Substitutions at the interface between an antibody Fv and a DUF2187 protein

The starting design was an antibody Fv that sat against a DUF2187 domain-containing protein from Loigolactobacillus, mainly through its heavy-chain loops. Every structure and every effect on binding in this ranked series of variants was computed, and none was measured. Residues are numbered sequentially along each chain.

Target sequence: MSKSNAKVGMIVTVKATEDMQAPFKGRIEKVYENAALLTITDYDARDELNVKALHDKIVVSLKQLKKVS

Starting design: VH: QVQLQESGPGLVKPSQTLSLTCSFSGFSSNYLRLTFGWIRQPSGKGLEWLAHIGSEDITDYNPSLKSRLTISKDTSKNQVSLKITSVTAADTAVYFCAHILIRNQAFDYWGQGTLVTVSS VL: DIQMTQSTSSLSASVGDRVTITCRASQSVLNVLNWYQQKPGKAVKLLIYYASSLQSGVPSRFSGSGSGTDYTLTISSLQQEDFATYFCQQFYDLPLTFGQGTKLEIK

The predicted pose of the binder on its target:
């Protein structure tokens, strides 16, 4: 996803990351040059403790984001 | 090659503020997402977790020390810092910084530690 | 707070021995339990995470087991370089806490 297409408030799906075992959904809170800060909204049960440790917030590359259709 | 290196004053007088810095390098991830913590070890004693900081300065502190601790991350310098106010002899310890891999819930890389002695 | 207890503060063994180090949590930590190796003047090294998962680059003679409140670290064939202090640590709940350590001395 390009920076110009990433908007605050947008719901996106994200592939598994270094911090998360499985794909998840999040809401964009802030957009950087090549990354976004998300609030994690939907996640696999395997990631329950990871989400707790992250306080529901994760920075991910824009390349890993897909708009929810 | 992930590297973590602590830097501190060596000697601090009682009632002063202890300031520690950890320089990090070699991570392939966007540094904004990295989570770092501070752990200390008094001589001949166990390890004590102090604090950790992640993205957007999201922090957790050991509640036993909460009023005296400030952790910060400077993304422009690749550094994590810890301040401890109003130090006493009980704060004499080796201070370690470490990276937290959230996915594994573990401190996967540590620095070698820096000794801080609180003495008049 | 979750207390982590390593009942043995030191133990001695010979090269080639099988060594087991134990750790007990004051409440269940649901396998969110790590093992670390500490040598004087060196960076602490992660050995095992999630009770039984081997960290990359750690020799396969190290293994972890256990569940609930009771966890073990096993060294299947002790080597000279394994002389160190070993700590368990829970990452289940804050504050994060460590066992007091078990010093392994090689004869």
């Amino acid at each position: 996803m390009s920076k110009s297409n990433a908007k605050v408030g947008m719901i996106v799906t994200v592939k598994a990351t270094e911090d998360m075992q499985a794909p998840f959904k999040g809401r964009i809170e802030k957009v950087y040059e090549n990354a976004a800060l998300l609030t994690i909204t939907d996640y696999d049960a395997r990631d329950e403790l990871n989400v707790k440790a992250l306080h529901d917030k994760i920075v991910v590359s824009l390349k890993q984001l897909k708009k929810v259709s | 090659q992930v590297q973590l290196q602590e830097s501190g004053p060596g000697l601090v007088k009682p009632s002063q503020t202890l300031s520690l810095t950890c320089s990090f390098s070699g991570f392939s991830s966007n540094y904004l997402r990295l989570t770092f913590g501070w752990i200390r070890q008094p001589s001949g004693k166990g390890l004590e977790w102090l604090a950790h900081i992640g993205s957007e300065d999201i922090t957790d502190y050991n509640p036993s020390l909460k009023s005296r601790l400030t952790i910060s991350k400077d993304t422009s310098k690749n550094q994590v810092s810890l301040k401890i106010t109003s130090v006493t002899a009980a704060d004499t310890a080796v201070y370690f910084c470490a990276h937290i891999l959230i996915r594994n819930q573990a401190f996967d890389y540590w620095g070698q530690g820096t000794l801080v002695t609180v003495s008049s | 707070d979750i207390q982590m207890t390593q009942s043995t503060s030191s133990l001695s063994a010979s090269v080639g021995d099988r060594v087991t180090i134990t750790c007990r949590a004051s409440q269940s930590v649901l396998n969110v339990l790590n093992w670390y190796q500490q040598k004087p003047g060196k960076a602490v090294k992660l050995l095992i995470y999630y009770a039984s998962s081997l960290q990359s680059g750690v020799p396969s003679r190290f293994s972890g087991s256990g569940s609930g409140t009771d966890y073990t670290l096993t060294i299947s064939s002790l080597q000279q370089e394994d002389f160190a202090t070993y700590f368990c640590q829970q990452f289940y709940d804050l504050p994060l806490t460590f066992g007091q350590g078990t010093k392994l001395e090689i004869k």

On one target loop, heavy-chain Arg33 formed salt bridges with Glu18 and Asp19, while heavy-chain Arg103 lay against both and hydrogen bonded to Gln21. CDR-H2 covered the target's strand residues Leu37, Lys57 and Val59, together with His55. The target helix spanning Leu49 to Leu54 met heavy-chain Ile102 and Gln105 and light-chain Tyr92 and Asp93. Each step modified the best design so far, the incumbent, and was compared with it.

The first step, heavy-chain Q105L in CDR-H3, was predicted to impair binding. The glutamine had rested on target Leu49 and hydrogen bonded to its backbone and to Asn50. Leucine lacks the amide for those bonds, a plausible cost, although the variant could not be placed reliably on the target.

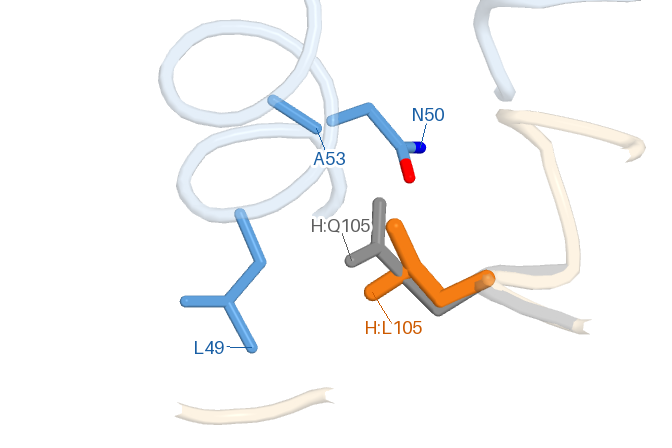
Heavy-chain Q105L overlaid on the earlier pose, with the old side chain in gray, the new one in orange and target Leu49, Asn50 and Ala53 in blue. In every panel, a dashed line is a polar contact in that particular model; the text counts only contacts that most of the models share.

Heavy-chain S55F+R103K with light-chain Y92M was also predicted to impair binding. Heavy-chain Ser55 had touched target Val59, heavy-chain Arg103 the acidic loop, and light-chain Tyr92 target Leu49. With three simultaneous changes and an uncertain pose, the loss could not be assigned to any one of them.

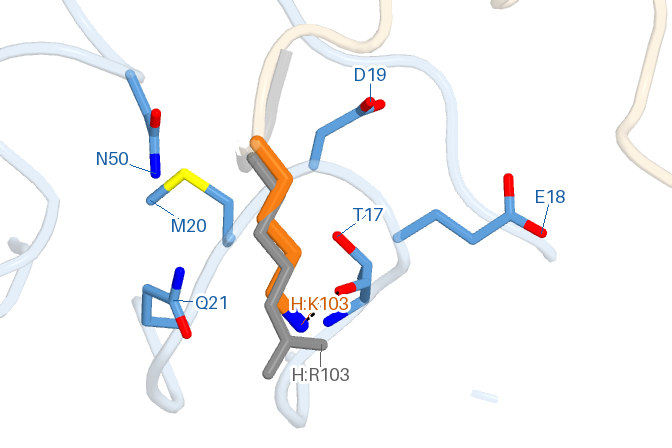
Heavy-chain R103K beside target Thr17 to Gln21 and Asn50.

The third step combined heavy-chain S55V+Q105L with light-chain N31S and was predicted to improve binding greatly. Where serine had reached only target Val59, heavy-chain Val55 packed along Lys57, Ile58 and Val59, as might suit a branched, nonpolar side chain lying on a strand. Heavy-chain Leu105 kept the contact with target Leu49 without the hydrogen bonds, and light-chain position 31 had no lasting contact in either form. Elsewhere, heavy-chain Arg33 exchanged packing on target Val59 for packing on Asp19, and heavy-chain Ser29 lost a hydrogen bond to target Glu18. This step alone could not apportion the gain, and all three substitutions passed into the new incumbent.

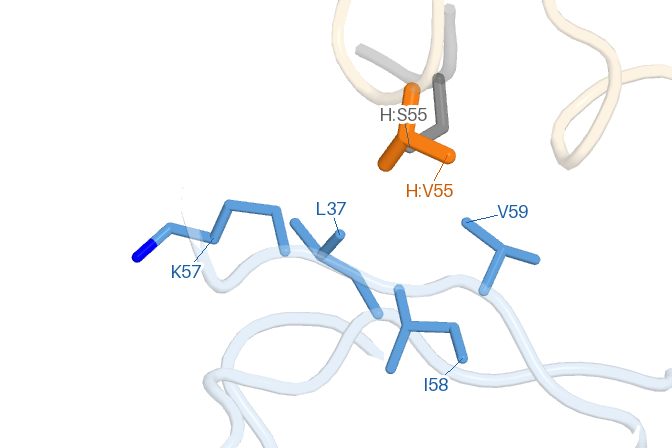
Heavy-chain S55V with target Leu37, Lys57, Ile58 and Val59.

Heavy-chain N104Y was predicted to impair binding severely. The asparagine had made no stable contact with the target and the variant had no dependable pose, so the contacts did not explain the result. A large ring may have disturbed the shape of CDR-H3.

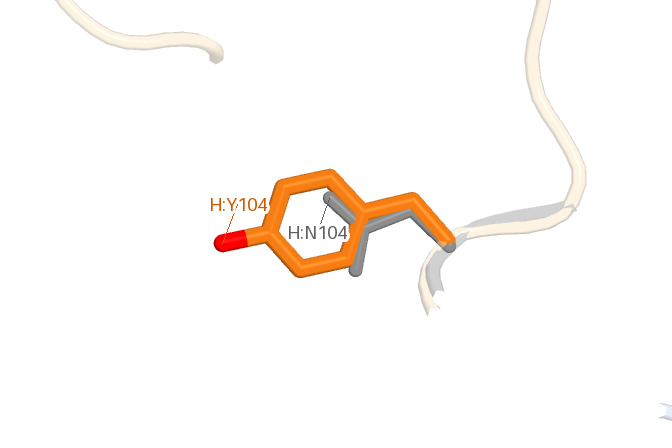
Heavy-chain N104Y overlaid on the earlier pose, with no target residue near enough to draw.

In CDR-H1, heavy-chain L32R was predicted to impair binding sharply. Leucine had nestled against target Tyr32 and Val59. The arginine variant's placement was unresolved, but a long, charged side chain would be a poor match for that aromatic and aliphatic patch.

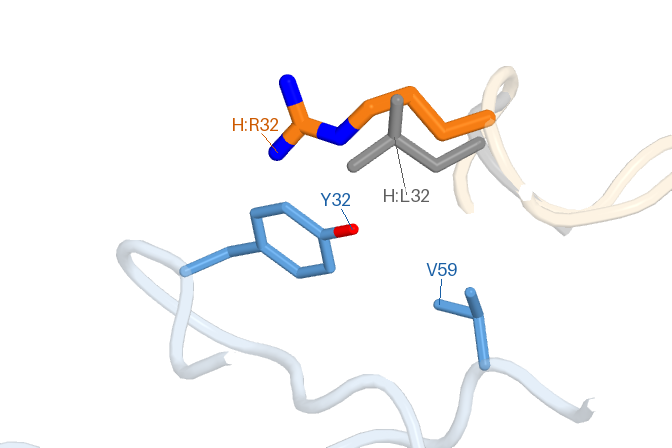
Heavy-chain L32R on the earlier pose, beside target Tyr32 and Val59.

The sixth step, heavy-chain V55S, restored the starting residue and was predicted to impair binding greatly. Without the valine that had lain along target Lys57, Ile58 and Val59, no trustworthy pose emerged. This reversion isolated position 55 and suggested that its nonpolar packing was necessary for the gain in the third step.

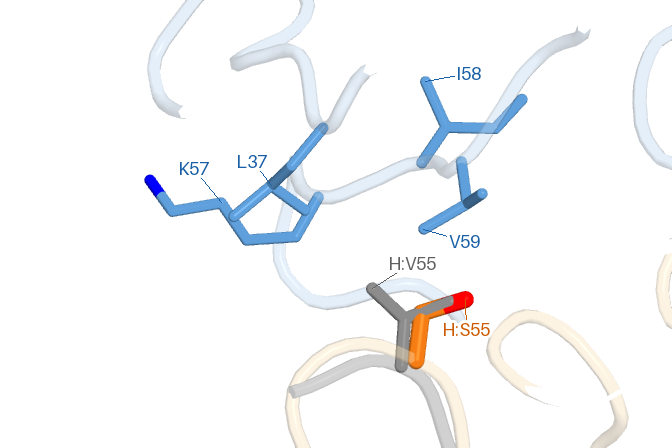
Heavy-chain V55S on the earlier pose, with target Leu37 and Lys57 to Val59.

For heavy-chain L101N, the prediction was a large impairment of binding. The leucine had only grazed target Glu18, too little contact to account for the effect, and the variant could not be positioned with confidence. The leucine may instead have supported CDR-H3 from within, a role for which polar asparagine is poorly suited.

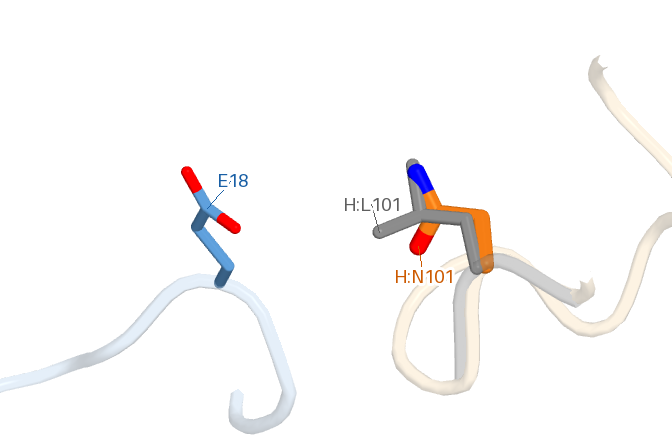
Heavy-chain L101N on the earlier pose, near target Glu18.

At the neighbouring position, heavy-chain I102F was predicted to impair binding severely. Isoleucine had fitted between Asp19 of the target loop and Asn50 and Leu54 of the target helix. A rigid aromatic ring may have been the wrong shape for this space, though no reliable model of its contacts was obtained.

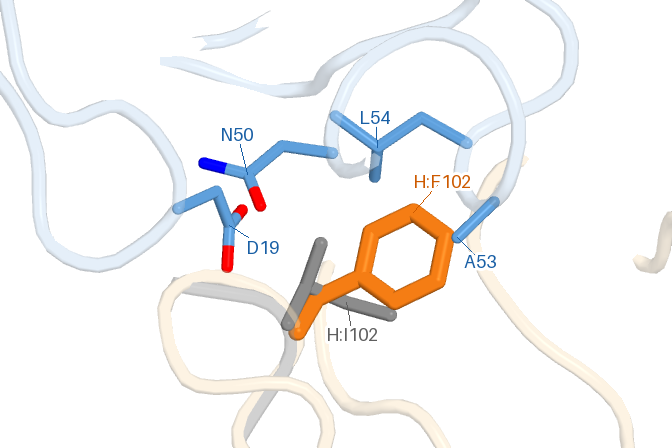
Heavy-chain I102F on the earlier pose, among target Asp19, Asn50, Ala53 and Leu54.

The ninth step, heavy-chain R33Y+V55E+L105Y, was predicted to impair binding greatly. It removed the arginine that paired with target Glu18 and Asp19, put a charge where valine had packed on the strand, and enlarged the side chain facing target Leu49. Any of these could have been costly, and the uncertain pose did not separate them.

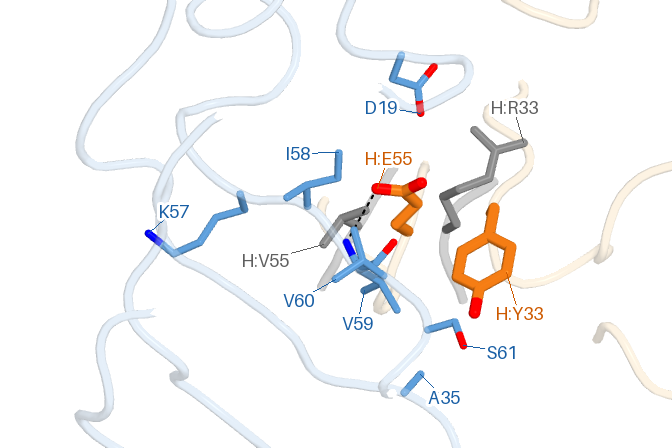
Heavy-chain R33Y+V55E with target Asp19, Ala35 and Lys57 to Ser61.

Made on its own, heavy-chain R103K was predicted to impair binding sharply. In the incumbent, the arginine hydrogen bonded to the backbone of target Thr17 and Met20 and lay across Glu18, Asp19 and Gln21. Lysine keeps the charge but lacks the broad guanidinium group that can bridge such backbone sites. That may have mattered in this background, but the variant's own contacts remained undetermined.

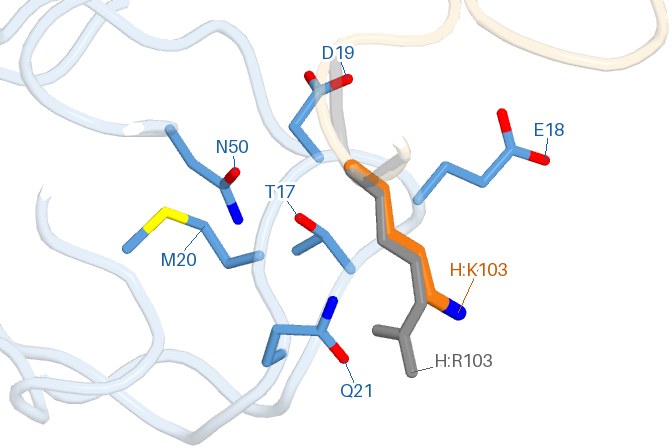
Heavy-chain R103K on the earlier pose, with target Thr17 to Gln21 and Asn50.

A large impairment of binding was predicted for heavy-chain V55Y. No convincing arrangement replaced the valine's packing on target Lys57 to Val59. Taken with the serine result, this suggested a preference for compact, nonpolar bulk, consistent also with the poorer combinations that had carried phenylalanine or glutamate here.

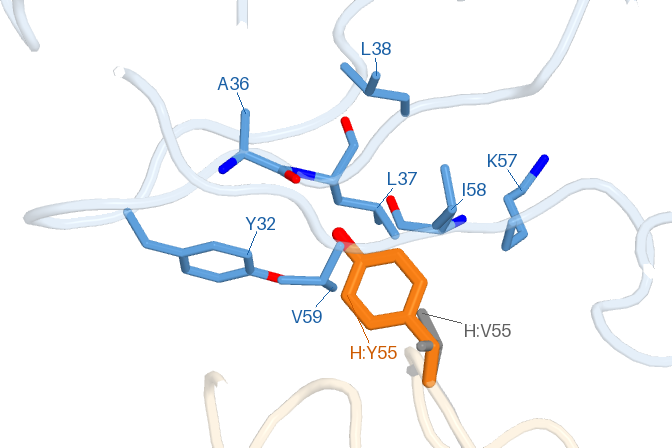
Heavy-chain V55Y on the earlier pose, with target Tyr32, Ala36 to Leu38 and Lys57 to Val59.

Heavy-chain S29G+E56R+I58M, the twelfth step, was predicted to impair binding severely. In the incumbent, the serine barely reached target Glu18, the glutamate paired with target Lys30 and touched Leu37, and the isoleucine rested on target His55 and Lys57. Repulsion between the new arginine and target Lys30 was one possible cause, but the pose was doubtful and none of the three changes was isolated.

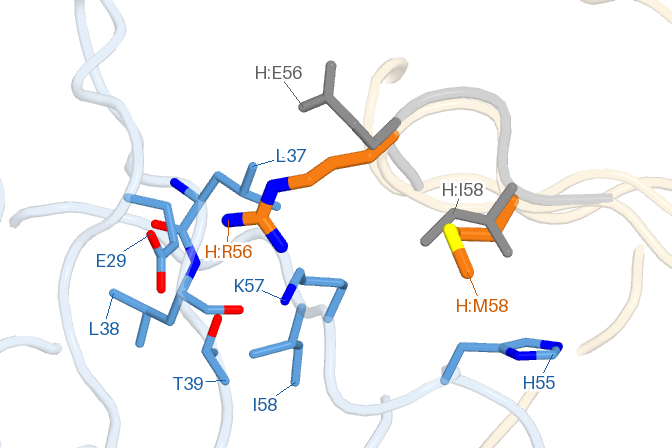
Heavy-chain E56R+I58M on the earlier pose, with target residues including Glu29, Leu37, His55 and Lys57.

Heavy-chain E56V was predicted to improve binding, and the variant became the incumbent. Valine gave up the salt bridge to target Lys30 and retained the packing on Leu37. An exposed salt bridge often contributes little, because both partners interact well with water, so a small hydrophobic side chain may simply have been a better neighbour for the target leucine.

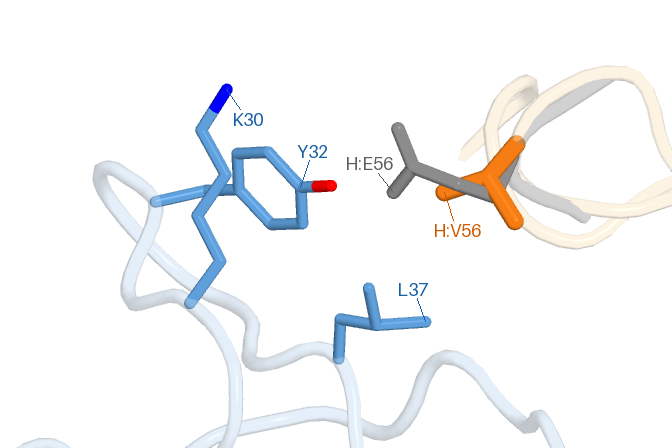
Heavy-chain E56V with target Lys30, Tyr32 and Leu37.

In this new background, heavy-chain I102L was predicted to impair binding greatly. Leucine still touched target Leu54 and made a backbone hydrogen bond to Asn50, but lost the isoleucine's packing on Asp19 and Asn50. New contacts from heavy-chain Arg103 and Leu105 to target Asn50, and from light-chain Val32 to target Leu49, evidently did not compensate. Since the two isomers differ only in branching, the site appeared to select for shape, as the phenylalanine result had also suggested.

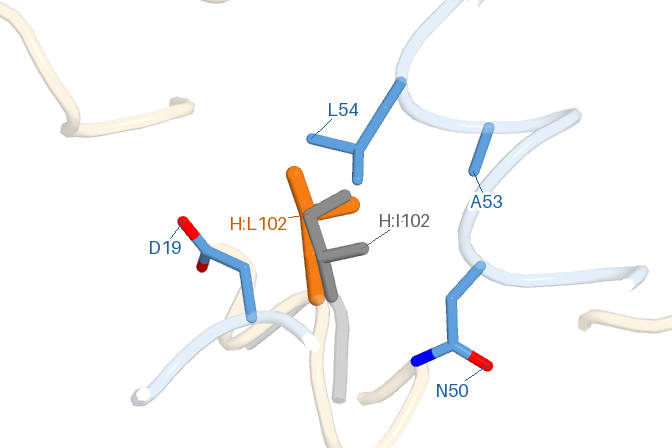
Heavy-chain I102L among target Asp19, Asn50, Ala53 and Leu54.

The fifteenth step repeated heavy-chain V55S, which was again predicted to impair binding severely. This time the contacts could be read: serine kept target Val59 but lost Lys57, and heavy-chain Arg33 no longer packed against target Asp19. The adjacent heavy-chain Val56 apparently could not make up for the reduced coverage of the strand.

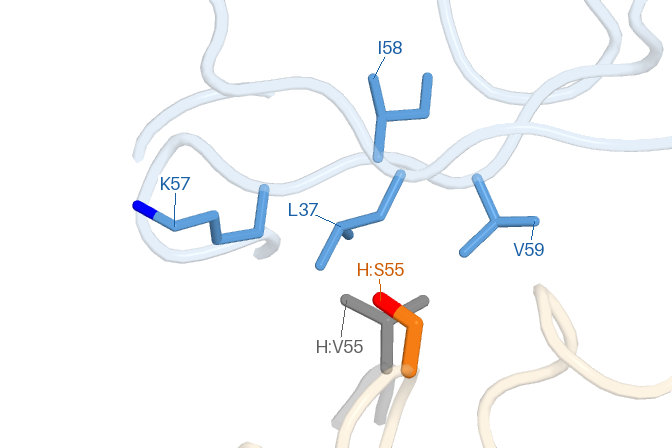
Heavy-chain V55S beside target Leu37 and Lys57 to Val59.

Applied to the current incumbent, heavy-chain R103K was predicted to leave binding essentially unchanged. Lysine lost the hydrogen bond to the backbone of target Thr17 but kept the packing on Glu18, Asp19 and Gln21, added Met20, and preserved a backbone hydrogen bond to Gln21. The contrast with the tenth step implied that the need for arginine depended on the rest of the interface, since the two backgrounds differed only at heavy-chain position 56. The incumbent retained arginine.

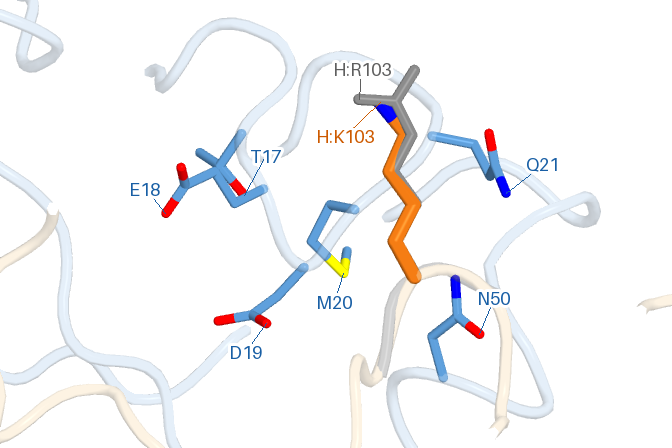
Heavy-chain R103K alongside target Thr17 to Gln21 and Asn50.

Light-chain L30R, in CDR-L1, was predicted to improve binding and was carried forward. Neither leucine nor arginine made a persistent contact with the target, so the contacts offered no explanation. An effect on loop conformation or longer-range electrostatics remained conjecture.

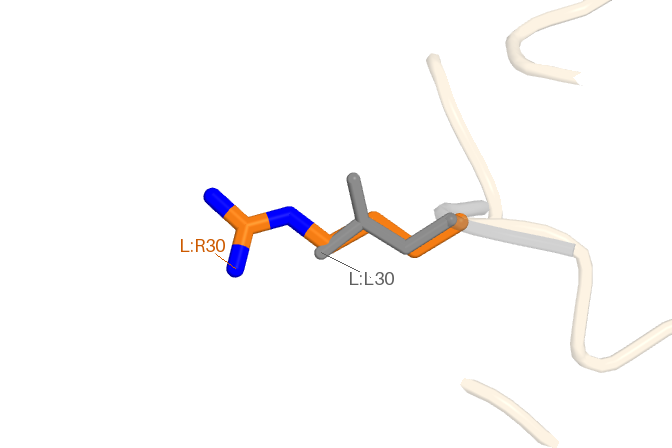
Light-chain L30R, with no target residue near enough to draw.

Heavy-chain L101I+I102N+L105I was predicted to impair binding greatly. The outer two substitutions altered the branching of leucines near target Glu18 and Leu49, while the middle one made a polar residue of the isoleucine seated on target Asp19, Asn50 and Leu54. Earlier steps made position 102 a reasonable suspect, but this variant had no secure pose and did not isolate it.

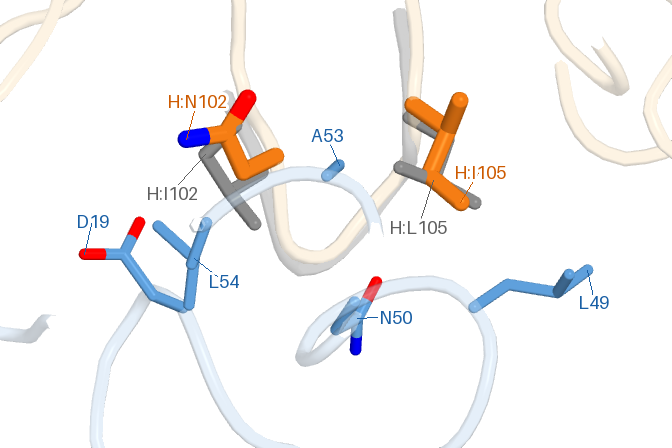
Heavy-chain I102N+L105I with target Asp19, Leu49, Asn50, Ala53 and Leu54.

The best design of the series therefore carried heavy-chain S55V+E56V+Q105L and light-chain L30R+N31S. It was predicted to bind far better than the starting design, and its interface was modelled with confidence.

Final design: VH: QVQLQESGPGLVKPSQTLSLTCSFSGFSSNYLRLTFGWIRQPSGKGLEWLAHIGVVDITDYNPSLKSRLTISKDTSKNQVSLKITSVTAADTAVYFCAHILIRNLAFDYWGQGTLVTVSS VL: DIQMTQSTSSLSASVGDRVTITCRASQSVRSVLNWYQQKPGKAVKLLIYYASSLQSGVPSRFSGSGSGTDYTLTISSLQQEDFATYFCQQFYDLPLTFGQGTKLEIK

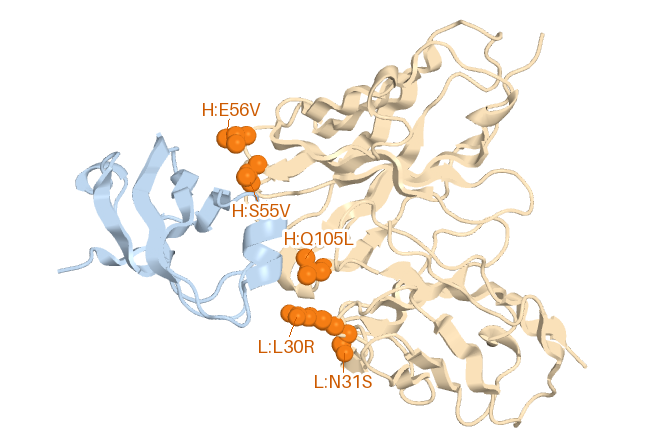
The whole final complex, with the target in pale blue, the binder in pale orange and the side chains that differ from the start as orange spheres.

Overall, the predictions favored a binder that met three target surfaces with different chemistry. Over the strands they favored compact hydrophobic residues, most clearly heavy-chain Val55 on target Lys57 and Val59 and heavy-chain Val56 on target Leu37, with heavy-chain Leu32 against target Tyr32 and Val59. Beside these, heavy-chain Ile58 and Asp60 held target His55. At the acidic loop, the best design kept positive charge in heavy-chain Arg33, paired with target Asp19, and in heavy-chain Arg103, where lysine was tolerated in only one background. At the helix, the predictions favored isoleucine at heavy-chain position 102. It was accompanied by heavy-chain Leu105 and light-chain Tyr92 on target Leu49, light-chain Tyr50 hydrogen bonded to target Asn50, and light-chain Asp93 paired with target Lys52, although no benefit of these was shown individually.

Away from direct contact, the predictions favored arginine over leucine at light-chain position 30, and keeping heavy-chain Leu101 and Asn104. The heavy-chain changes they most clearly disfavored at the interface were serine or a bulky tyrosine at position 55, arginine at position 32, and a change of shape at position 102, even one as small as isoleucine to leucine.